# A nanobody against a YafQ family toxin

A tyrosine sat in the middle of this site, on a strand near the target's N-terminus, and all three CDR loops of the starting nanobody reached it. The target was the toxin component of a bacterial YafQ family addiction module.

Target sequence: MAKYTILYHRKFVKDYEKLSNNDRLLVDEVIEKLANGEILDQKYKDHKLKGNLKDFRECHVKPDLLLMYEIQENILHLNLMRVGSHSDLFKK

Starting nanobody: QVQLVESGGGLVQPGGSLRLSCAASGIRIRFATMGWYRQAPGKQRELVARSSTFSFTDYADSVKGRFTISRDNDKSTVYLQMNSLKPEDTAVYYCNIIYIDPDTDEPEDSWGQGTQVTVSS

Computed backbone of the complex, before any changes:
């Protein structure tokens, strides 16, 4: 069994639906790794975010395709928050 | 107002096959985690199979290689193909969905009423 239950937040769904089919496949592969509790390879540049986003992590599915997520270890949830370019995720 | 309706249960001989269906209403299942659980008399409900994405599924050890979960997002339906059935697979099978409510942005879950599977000689 996978370690975490995956939850798809509303903004993630909208972001994901804008992606190409190829990008969706890459994102799905990373999600599977995270749901299994795998430690991501250094190439994904996985790290905690800061400030008002300090509860979230981001990783690089590929250059300029970022996945923002949260792991709630106490209830074993993997929350998928956003996916897209730097400007999509961090612009005001 | 997500509702789940299971079907496809019945009586089958050992070694036989059944295909369970779970139709969901009120939600697009593409962005929901769906699973099949079962509960035999006198036992706790247990997870049998879970589907989180098109390419990601997982199974309890007792059913690996015999059961296959799949989904048809256009029909909002998840399936459990059960092959090589054994008497110990006898149980009520429940469909479950876990999702984020788009109006409240809170996690929710829902259960079907269950469908009986009986494997007897």
């Amino acid at each position: 069994m996978a370690k975490y239950t995956i939850l798809y937040h509303r903004k993630f769904v909208k972001d994901y639906e804008k992606l190409s089919n190829n990008d969706r496949l890459l994102v799905d592969e990373v999600i599977e790794k995270l749901a299994n509790g795998e430690i991501l390879d250094q190439k994904y540049k996985d790290h905690k975010l800061k400030g008002n986003l300090k509860d979230f992590r981001e990783c690089h599915v590929k250059p300029d395709l970022l996945l923002m997520y949260e792991i709630q270890e106490n209830i074993l949830h993997l929350n998928l928050m956003r996916v897209g370019s730097h400007s999509d995720l961090f612009k005001k | 107002q997500v509702q789940l309706v299971e079907s496809g249960g019945g009586l089958v001989q050992p070694g036989g096959s059944l295909r369970l269906s779970c139709a969901a209403s009120g939600i697009r299942i593409r962005f929901a985690t769906m699973g099949w659980y079962r509960q035999a008399p006198g036992k706790q409900r247990e997870l049998v199979a879970r589907s989180s994405t098109f390419s990601f599924t997982d199974y309890a050890d007792s059913v690996k290689g015999r059961f296959t979960i799949s989904r048809d997002n256009d029909k909002s339906t998840v399936y459990l193909q059960m092959n090589s059935l054994k008497p110990e697979d006898t149980a009520v099978y429940y469909c479950n969905i876990i999702y984020i409510d788009p109006d409240t942005d809170e996690p929710e879950d829902s259960w079907g009423q269950g469908t009986q599977v009986t494997v007897s000689s």

Numbering ran sequentially along each chain, rather than by an antibody scheme. Nothing was measured in a lab: the structures were predicted, and each effect was judged from the modelled interface.

That tyrosine was the target's Y8. At the start, CDR1 lay against it and against the helix carrying V13, Y16 and E17. CDR2 covered the target's N-terminus and another helix, around E32 and A35, while CDR3 followed the strand from T5 toward R10. Each step made one swap in the working design, meaning the best so far, and was compared with it.

## The edges of CDR2 and CDR1

Step 1 was S55K, in CDR2, and the prediction was essentially unchanged. The serine had no steady partner, and the lysine only grazed the target's L25, although the binder's T53 picked up packing on Y8. The target's acidic D28 and E32 were in the neighborhood, but the new positive charge formed no salt bridge with either. The serine stayed.

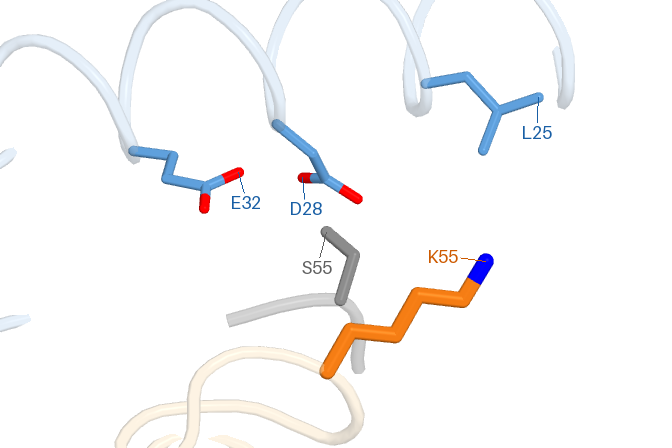
S55K is shown near the target's L25, D28 and E32, with the old side chain gray, the new one orange and target residues blue. The close-ups each come from a single predicted structure, whose polar contacts are dashed; the description keeps to bonds found in a majority of the models.

Step 2, R30W in CDR1, came out level in the prediction. The arginine had been close to the target's R24, an apparently awkward pairing of like charges. Tryptophan removed that pairing but found no stable contact of its own, and T53 again settled against the target's Y8. Relieving the repulsion in this way brought no net gain, so R30 remained.

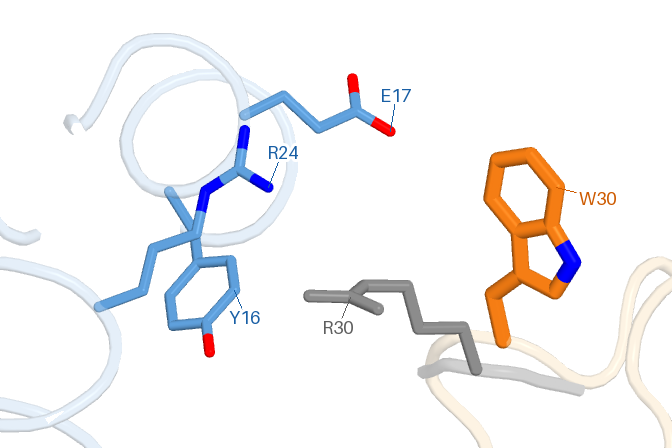
R30W is shown with the target's Y16, E17 and R24.

## The target's N-terminus and first strand

In step 3, T33V in CDR1 gave a poorer predicted binder and was set aside. The threonine had packed on the target's T5 and hydrogen bonded to the backbone of I6. With valine, the complex could no longer be modelled with confidence. Valine has nearly the same shape but lacks the hydroxyl, which suggested that the polar group mattered at this stage.

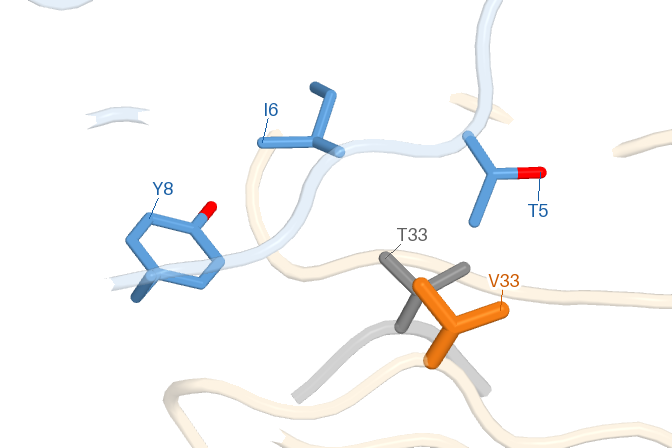
T33V is shown beside the target's T5, I6 and Y8.

Step 4 brought I98D, in CDR3, which underperformed in silico and was dropped. The isoleucine had rested on the target's T5, whereas the aspartate variant had no reliable placement. Covering a charge without giving it a partner is costly, and that probably made aspartate a bad match for this stretch of strand.

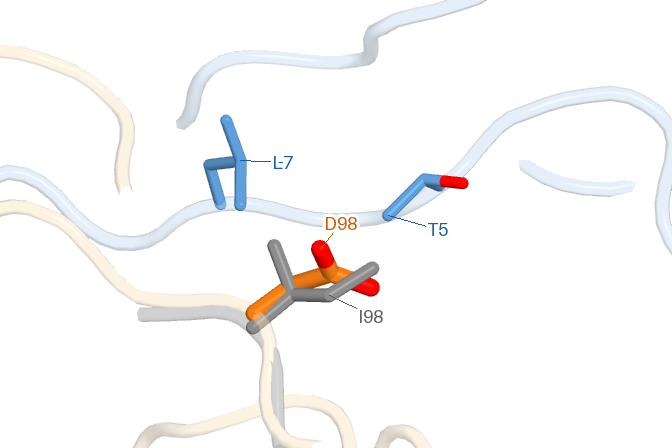
I98D is shown against the target's T5 and L7.

Step 5 was D58L, in CDR2, and predicted binding stayed about the same. Leucine kept the aspartate's packing on the target's M1 but gave up its hydrogen bond to the A2 backbone. Other contacts went too: framework L47 on M1, R50 to the A2 backbone, and the S52 backbone to Y8. Meanwhile the binder's F56 gained packing on the target's I31. The result suggested that this polar network was dispensable here, but with no gain, D58 stayed.

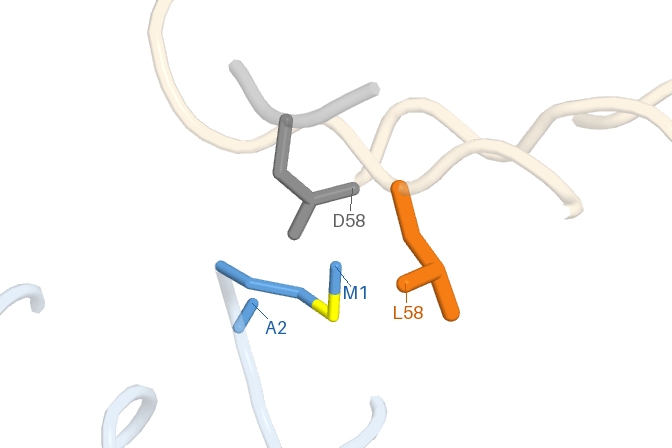
D58L is shown at the target's M1 and A2.

## Around the target's helices and strands

With step 6, R28K in CDR1, the prediction hardly moved. The arginine had formed a salt bridge with the target's E17, and the lysine held no lasting contact despite carrying the same charge. That bridge therefore seemed to contribute little, as is common for ion pairs exposed to water. The working design kept R28.

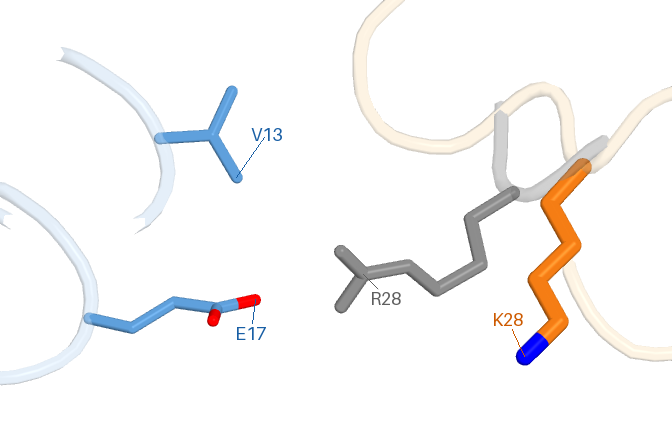
R28K is shown near the target's V13 and E17.

Step 7, A32W in CDR1, came out behind in the prediction and was not kept. The alanine had only brushed the target's Y8, and with tryptophan the model found no convincing arrangement. A light contact can look like spare room, but there was probably no space here for a large ring.

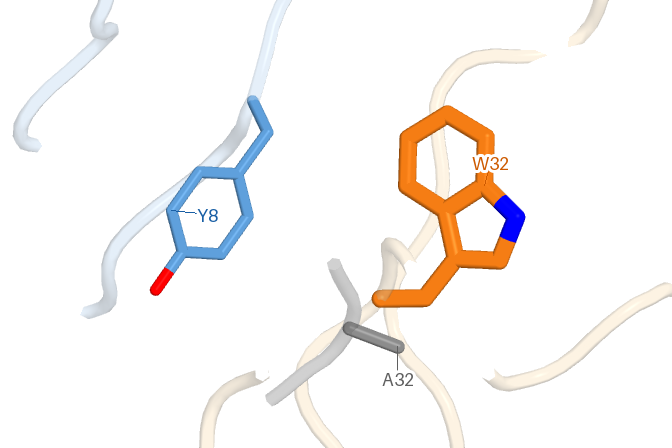
A32W is shown next to the target's Y8.

In step 8, the F56E variant, changed in CDR2, was predicted to bind more weakly and was discarded. The phenylalanine had packed against the target's A2, E32 and A35; glutamate left the docking uncertain. It took away a nonpolar surface and brought a negative charge toward E32, and either could have accounted for the loss.

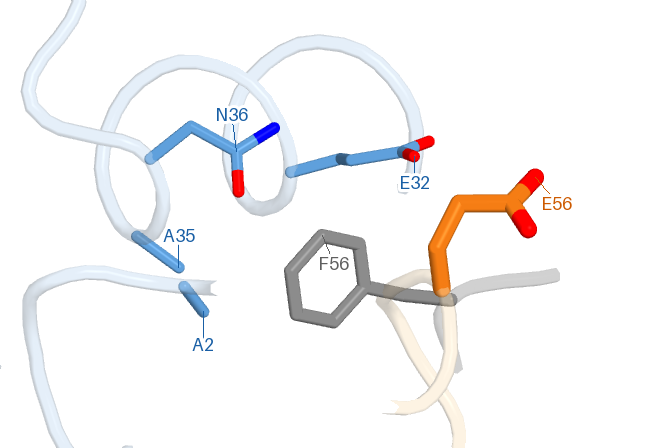
F56E is shown among the target's A2, E32, A35 and N36.

Step 9 was P107F, in CDR3, and it made a poorer predicted binder. The proline had just touched the target's L7, and the phenylalanine variant could not be placed with confidence. So slight a contact did not explain the result, though the ring may have been too bulky, or the loop may have relied on proline's rigidity. P107 was retained.

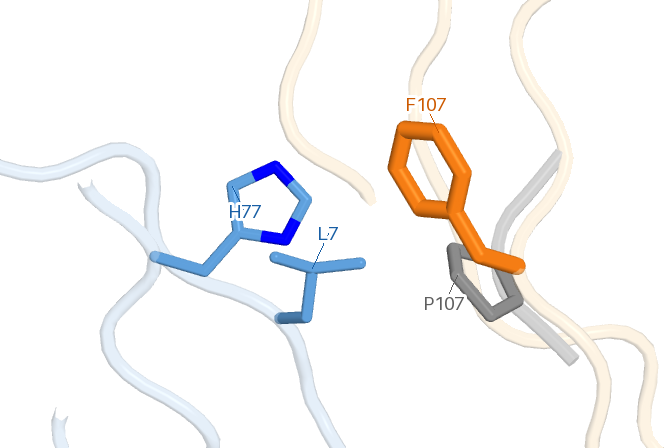
P107F is shown near the target's L7 and H77.

Step 10, I98V in CDR3, came out ahead in the prediction. Where isoleucine had packed on the target's T5, the smaller valine packed on both T5 and L7. Losing a methyl group apparently let it sit more snugly against the strand. Taken with the aspartate result, this pointed to a compact, nonpolar side chain at this position. V98 entered the working design.

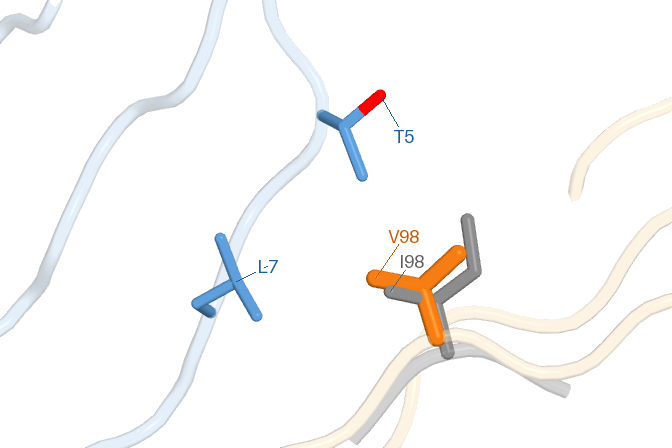
I98V is shown against the target's T5 and L7.

## CDR2 and the helix carrying E32

Step 11 was F56L, in CDR2, which outperformed the working design in silico and was carried forward. By then the phenylalanine was packing on the target's A2, I6, E32 and A35, whereas leucine made only glancing contact with A2, I6 and A35. Over in CDR3, however, D105 began to pack on the target's H9 and hydrogen bond to the backbone of R10. My reading was that a smaller nonpolar side chain let the whole nanobody seat differently, with the benefit appearing in another loop.

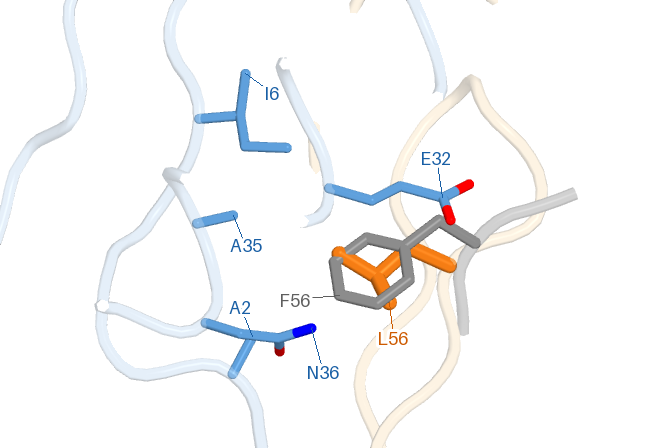
F56L is shown among the target's A2, I6, E32, A35 and N36.

In step 12, S55R in CDR2 gave a better predicted binder and joined the working design. The serine had still lacked a partner, while arginine lay against the target's E32 and formed a salt bridge with it. The binder's T33 lost its packing on T5. Arginine's reach and broad charged tip may explain why it paired with E32 when lysine had not, although lysine was tried before V98 and L56 were in place.

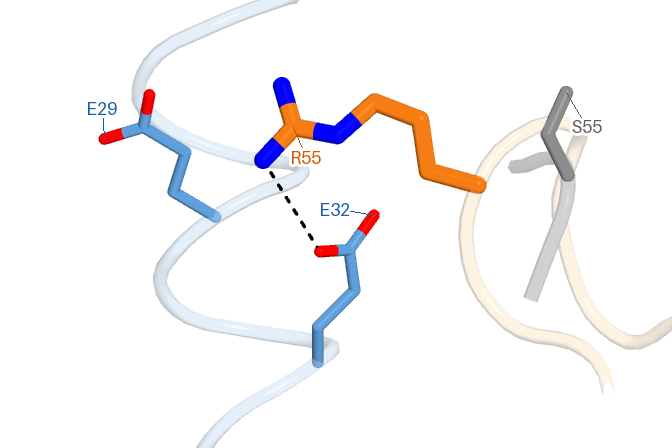
S55R is shown with the target's E29 and E32.

Step 13, L56I in CDR2, fell behind in the prediction. In the working design, the leucine now packed on the target's A2 and E32, and isoleucine held on to E32 alone. The two are the same size, but isoleucine branches closer to the backbone, which plausibly kept it from spanning the gap to A2. Leucine stayed.

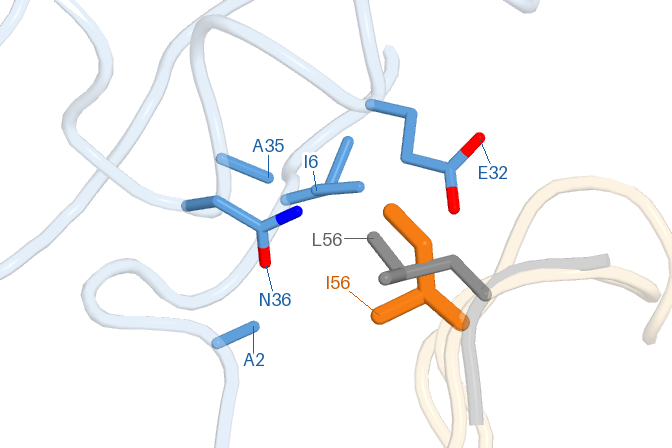
L56I is shown among the target's A2, I6, E32, A35 and N36.

## CDR1 and the surface around Y8

Step 14 was A32G, in CDR1, and this variant was predicted to bind more tightly. Glycine, like alanine, only skimmed the target's Y8, so the change showed up in its neighbors. The binder's R30 now packed on the target's Y16 and formed a salt bridge with D28, while T33 lost its hydrogen bond to the I6 backbone. Less bulk and more backbone freedom probably let CDR1 resettle, a reading that also fit the tryptophan result. G32 was carried forward.

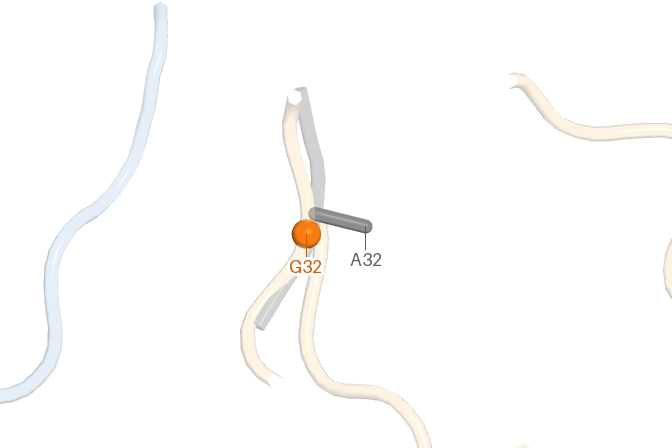
A32G is shown in close-up, with no target residue near enough to be drawn.

With step 15, F31R in CDR1, the design became a far poorer predicted binder, and the swap was rejected. The phenylalanine had nestled among the target's Y8, V13 and Y16; arginine merely brushed Y8, R10 and V13. Next door, the binder's R30 lost its hydrogen bond and packing with Y16 and its bridge to D28. T33 and S52 regained contacts along the target's strand, without making up the difference. This nonpolar patch seemed to need the ring, and a positive charge near the target's R10 may have added to the cost.

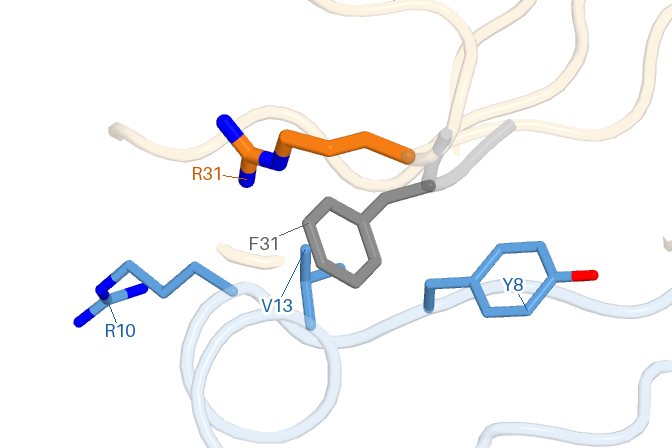
F31R is shown with the target's Y8, R10 and V13, the old binder laid onto the new pose.

## From CDR2 across to CDR3

Step 16, S52L in CDR2, underperformed in silico, so the serine was kept. By this point it only lightly touched the target's A2, I6 and Y8, and leucine packed properly on A2 and I6. The binder's T33 regained its hold on T5 and I6, and R50 hydrogen bonded to T5. But R30 lost its packing on Y16, and D58 its hydrogen bond to the M1 backbone. The added bulk seemed to buy local contact at the expense of the fit farther out.

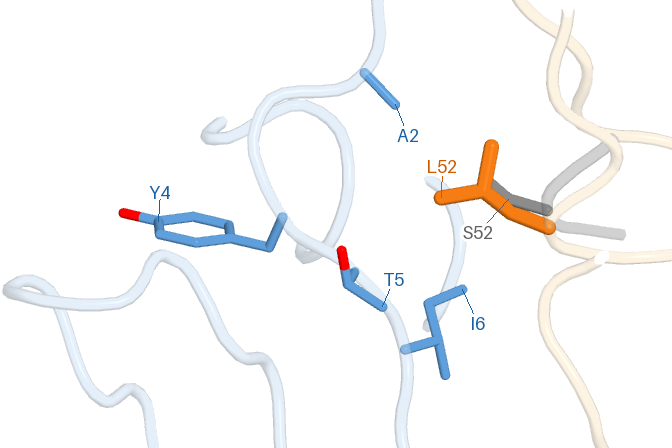
S52L is shown beside the target's A2, Y4, T5 and I6.

Step 17 was L56F, in CDR2, and it came out far behind in the prediction. Leucine had spanned the target's A2 and E32, while the restored ring packed on I6, D28, I31 and E32, and the nanobody shifted on the target. The binder's R30 left Y16 for a salt bridge with E17, which R28 lost; F31 picked up R10, and T33 picked up T5. The ring that the starting design had carried apparently no longer fit alongside the later swaps. L56 remained.

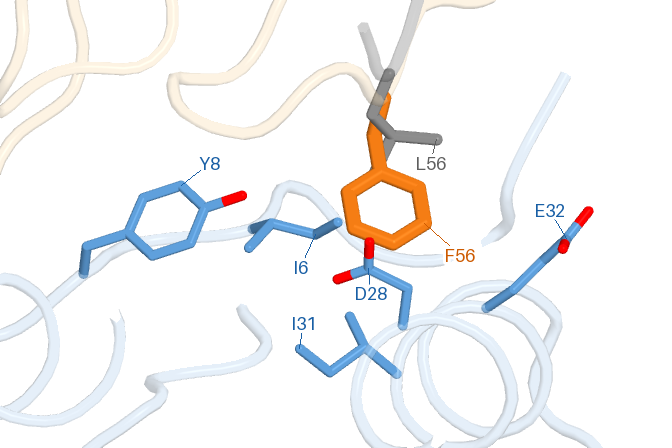
L56F is shown with the target's I6, Y8, D28, I31 and E32, the old binder laid onto the new pose.

In step 18, the D105S variant, changed in CDR3, was predicted to bind more weakly and was left behind. The aspartate had packed on the target's H9 and R10, hydrogen bonding to H9 and to the R10 backbone. Serine kept only a faint touch on H9, though T33 recovered its bond to the I6 backbone. Serine was probably too short to replace the carboxylate, whose charge also suited this basic corner of the target.

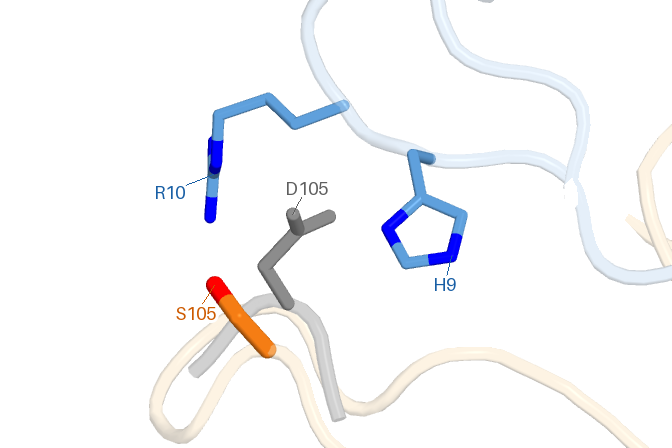
D105S is shown at the target's H9 and R10.

Step 19, Y59E in CDR2, finished about even in the prediction. Tyrosine and glutamate alike only grazed the target's M1. The position seemed too peripheral for even this change in chemistry to register, and Y59 stayed.

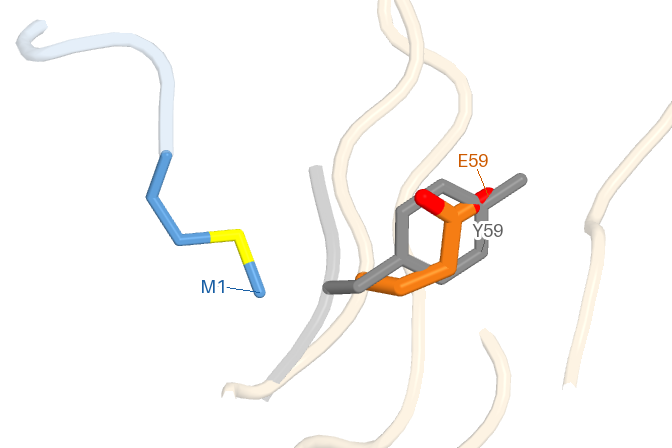
Y59E is shown near the target's M1.

## The interface as a whole

The best design was the one reached in step 14, carrying A32G/S55R/F56L/I98V. It was a far better predicted binder than the start, and its interface was modelled with confidence.

Final nanobody: QVQLVESGGGLVQPGGSLRLSCAASGIRIRFGTMGWYRQAPGKQRELVARSSTFRLTDYADSVKGRFTISRDNDKSTVYLQMNSLKPEDTAVYYCNIVYIDPDTDEPEDSWGQGTQVTVSS

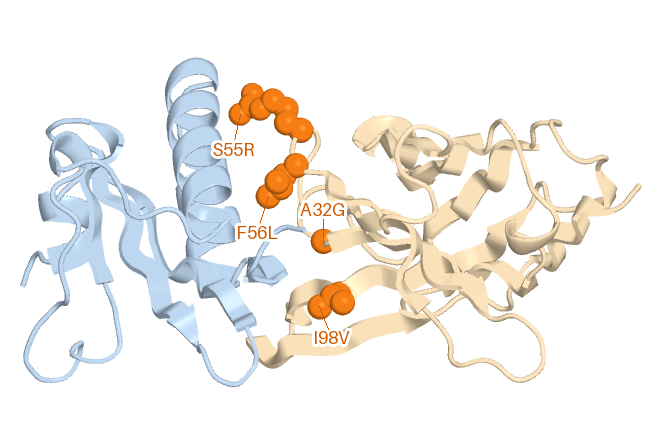
The whole final complex is shown with the target pale blue, the binder pale orange and the side chains that differ from the start as orange spheres.

So what did this target want? The predictions favored an aromatic ring at binder position 31, against the target's Y8, V13 and Y16, followed by glycine at 32. In that setting R30 reached Y16 and D28. Along the target's strand, they favored a compact valine at 98 and the existing proline at 107, with an aspartate at 105 to hydrogen bond to H9 and the R10 backbone. I100 and P102 also contacted this stretch, but were never varied.

In CDR2, the predictions favored arginine at 55 to pair with the target's E32, leucine at 56 between A2 and E32, and a small residue at 52. Positions 28, 58 and 59 tolerated the swaps tried. Threonine was preferred to valine at 33 early on, although it had no steady contact in the final interface.

The things to avoid, on these predictions, were a charge at the nonpolar positions 31, 56 and 98, added bulk at 32, 52 and 107, and isoleucine or phenylalanine in place of L56. Three of the four retained swaps made a side chain smaller, which suggested that this target favored small residues that let the loops settle over large ones that added contacts of their own.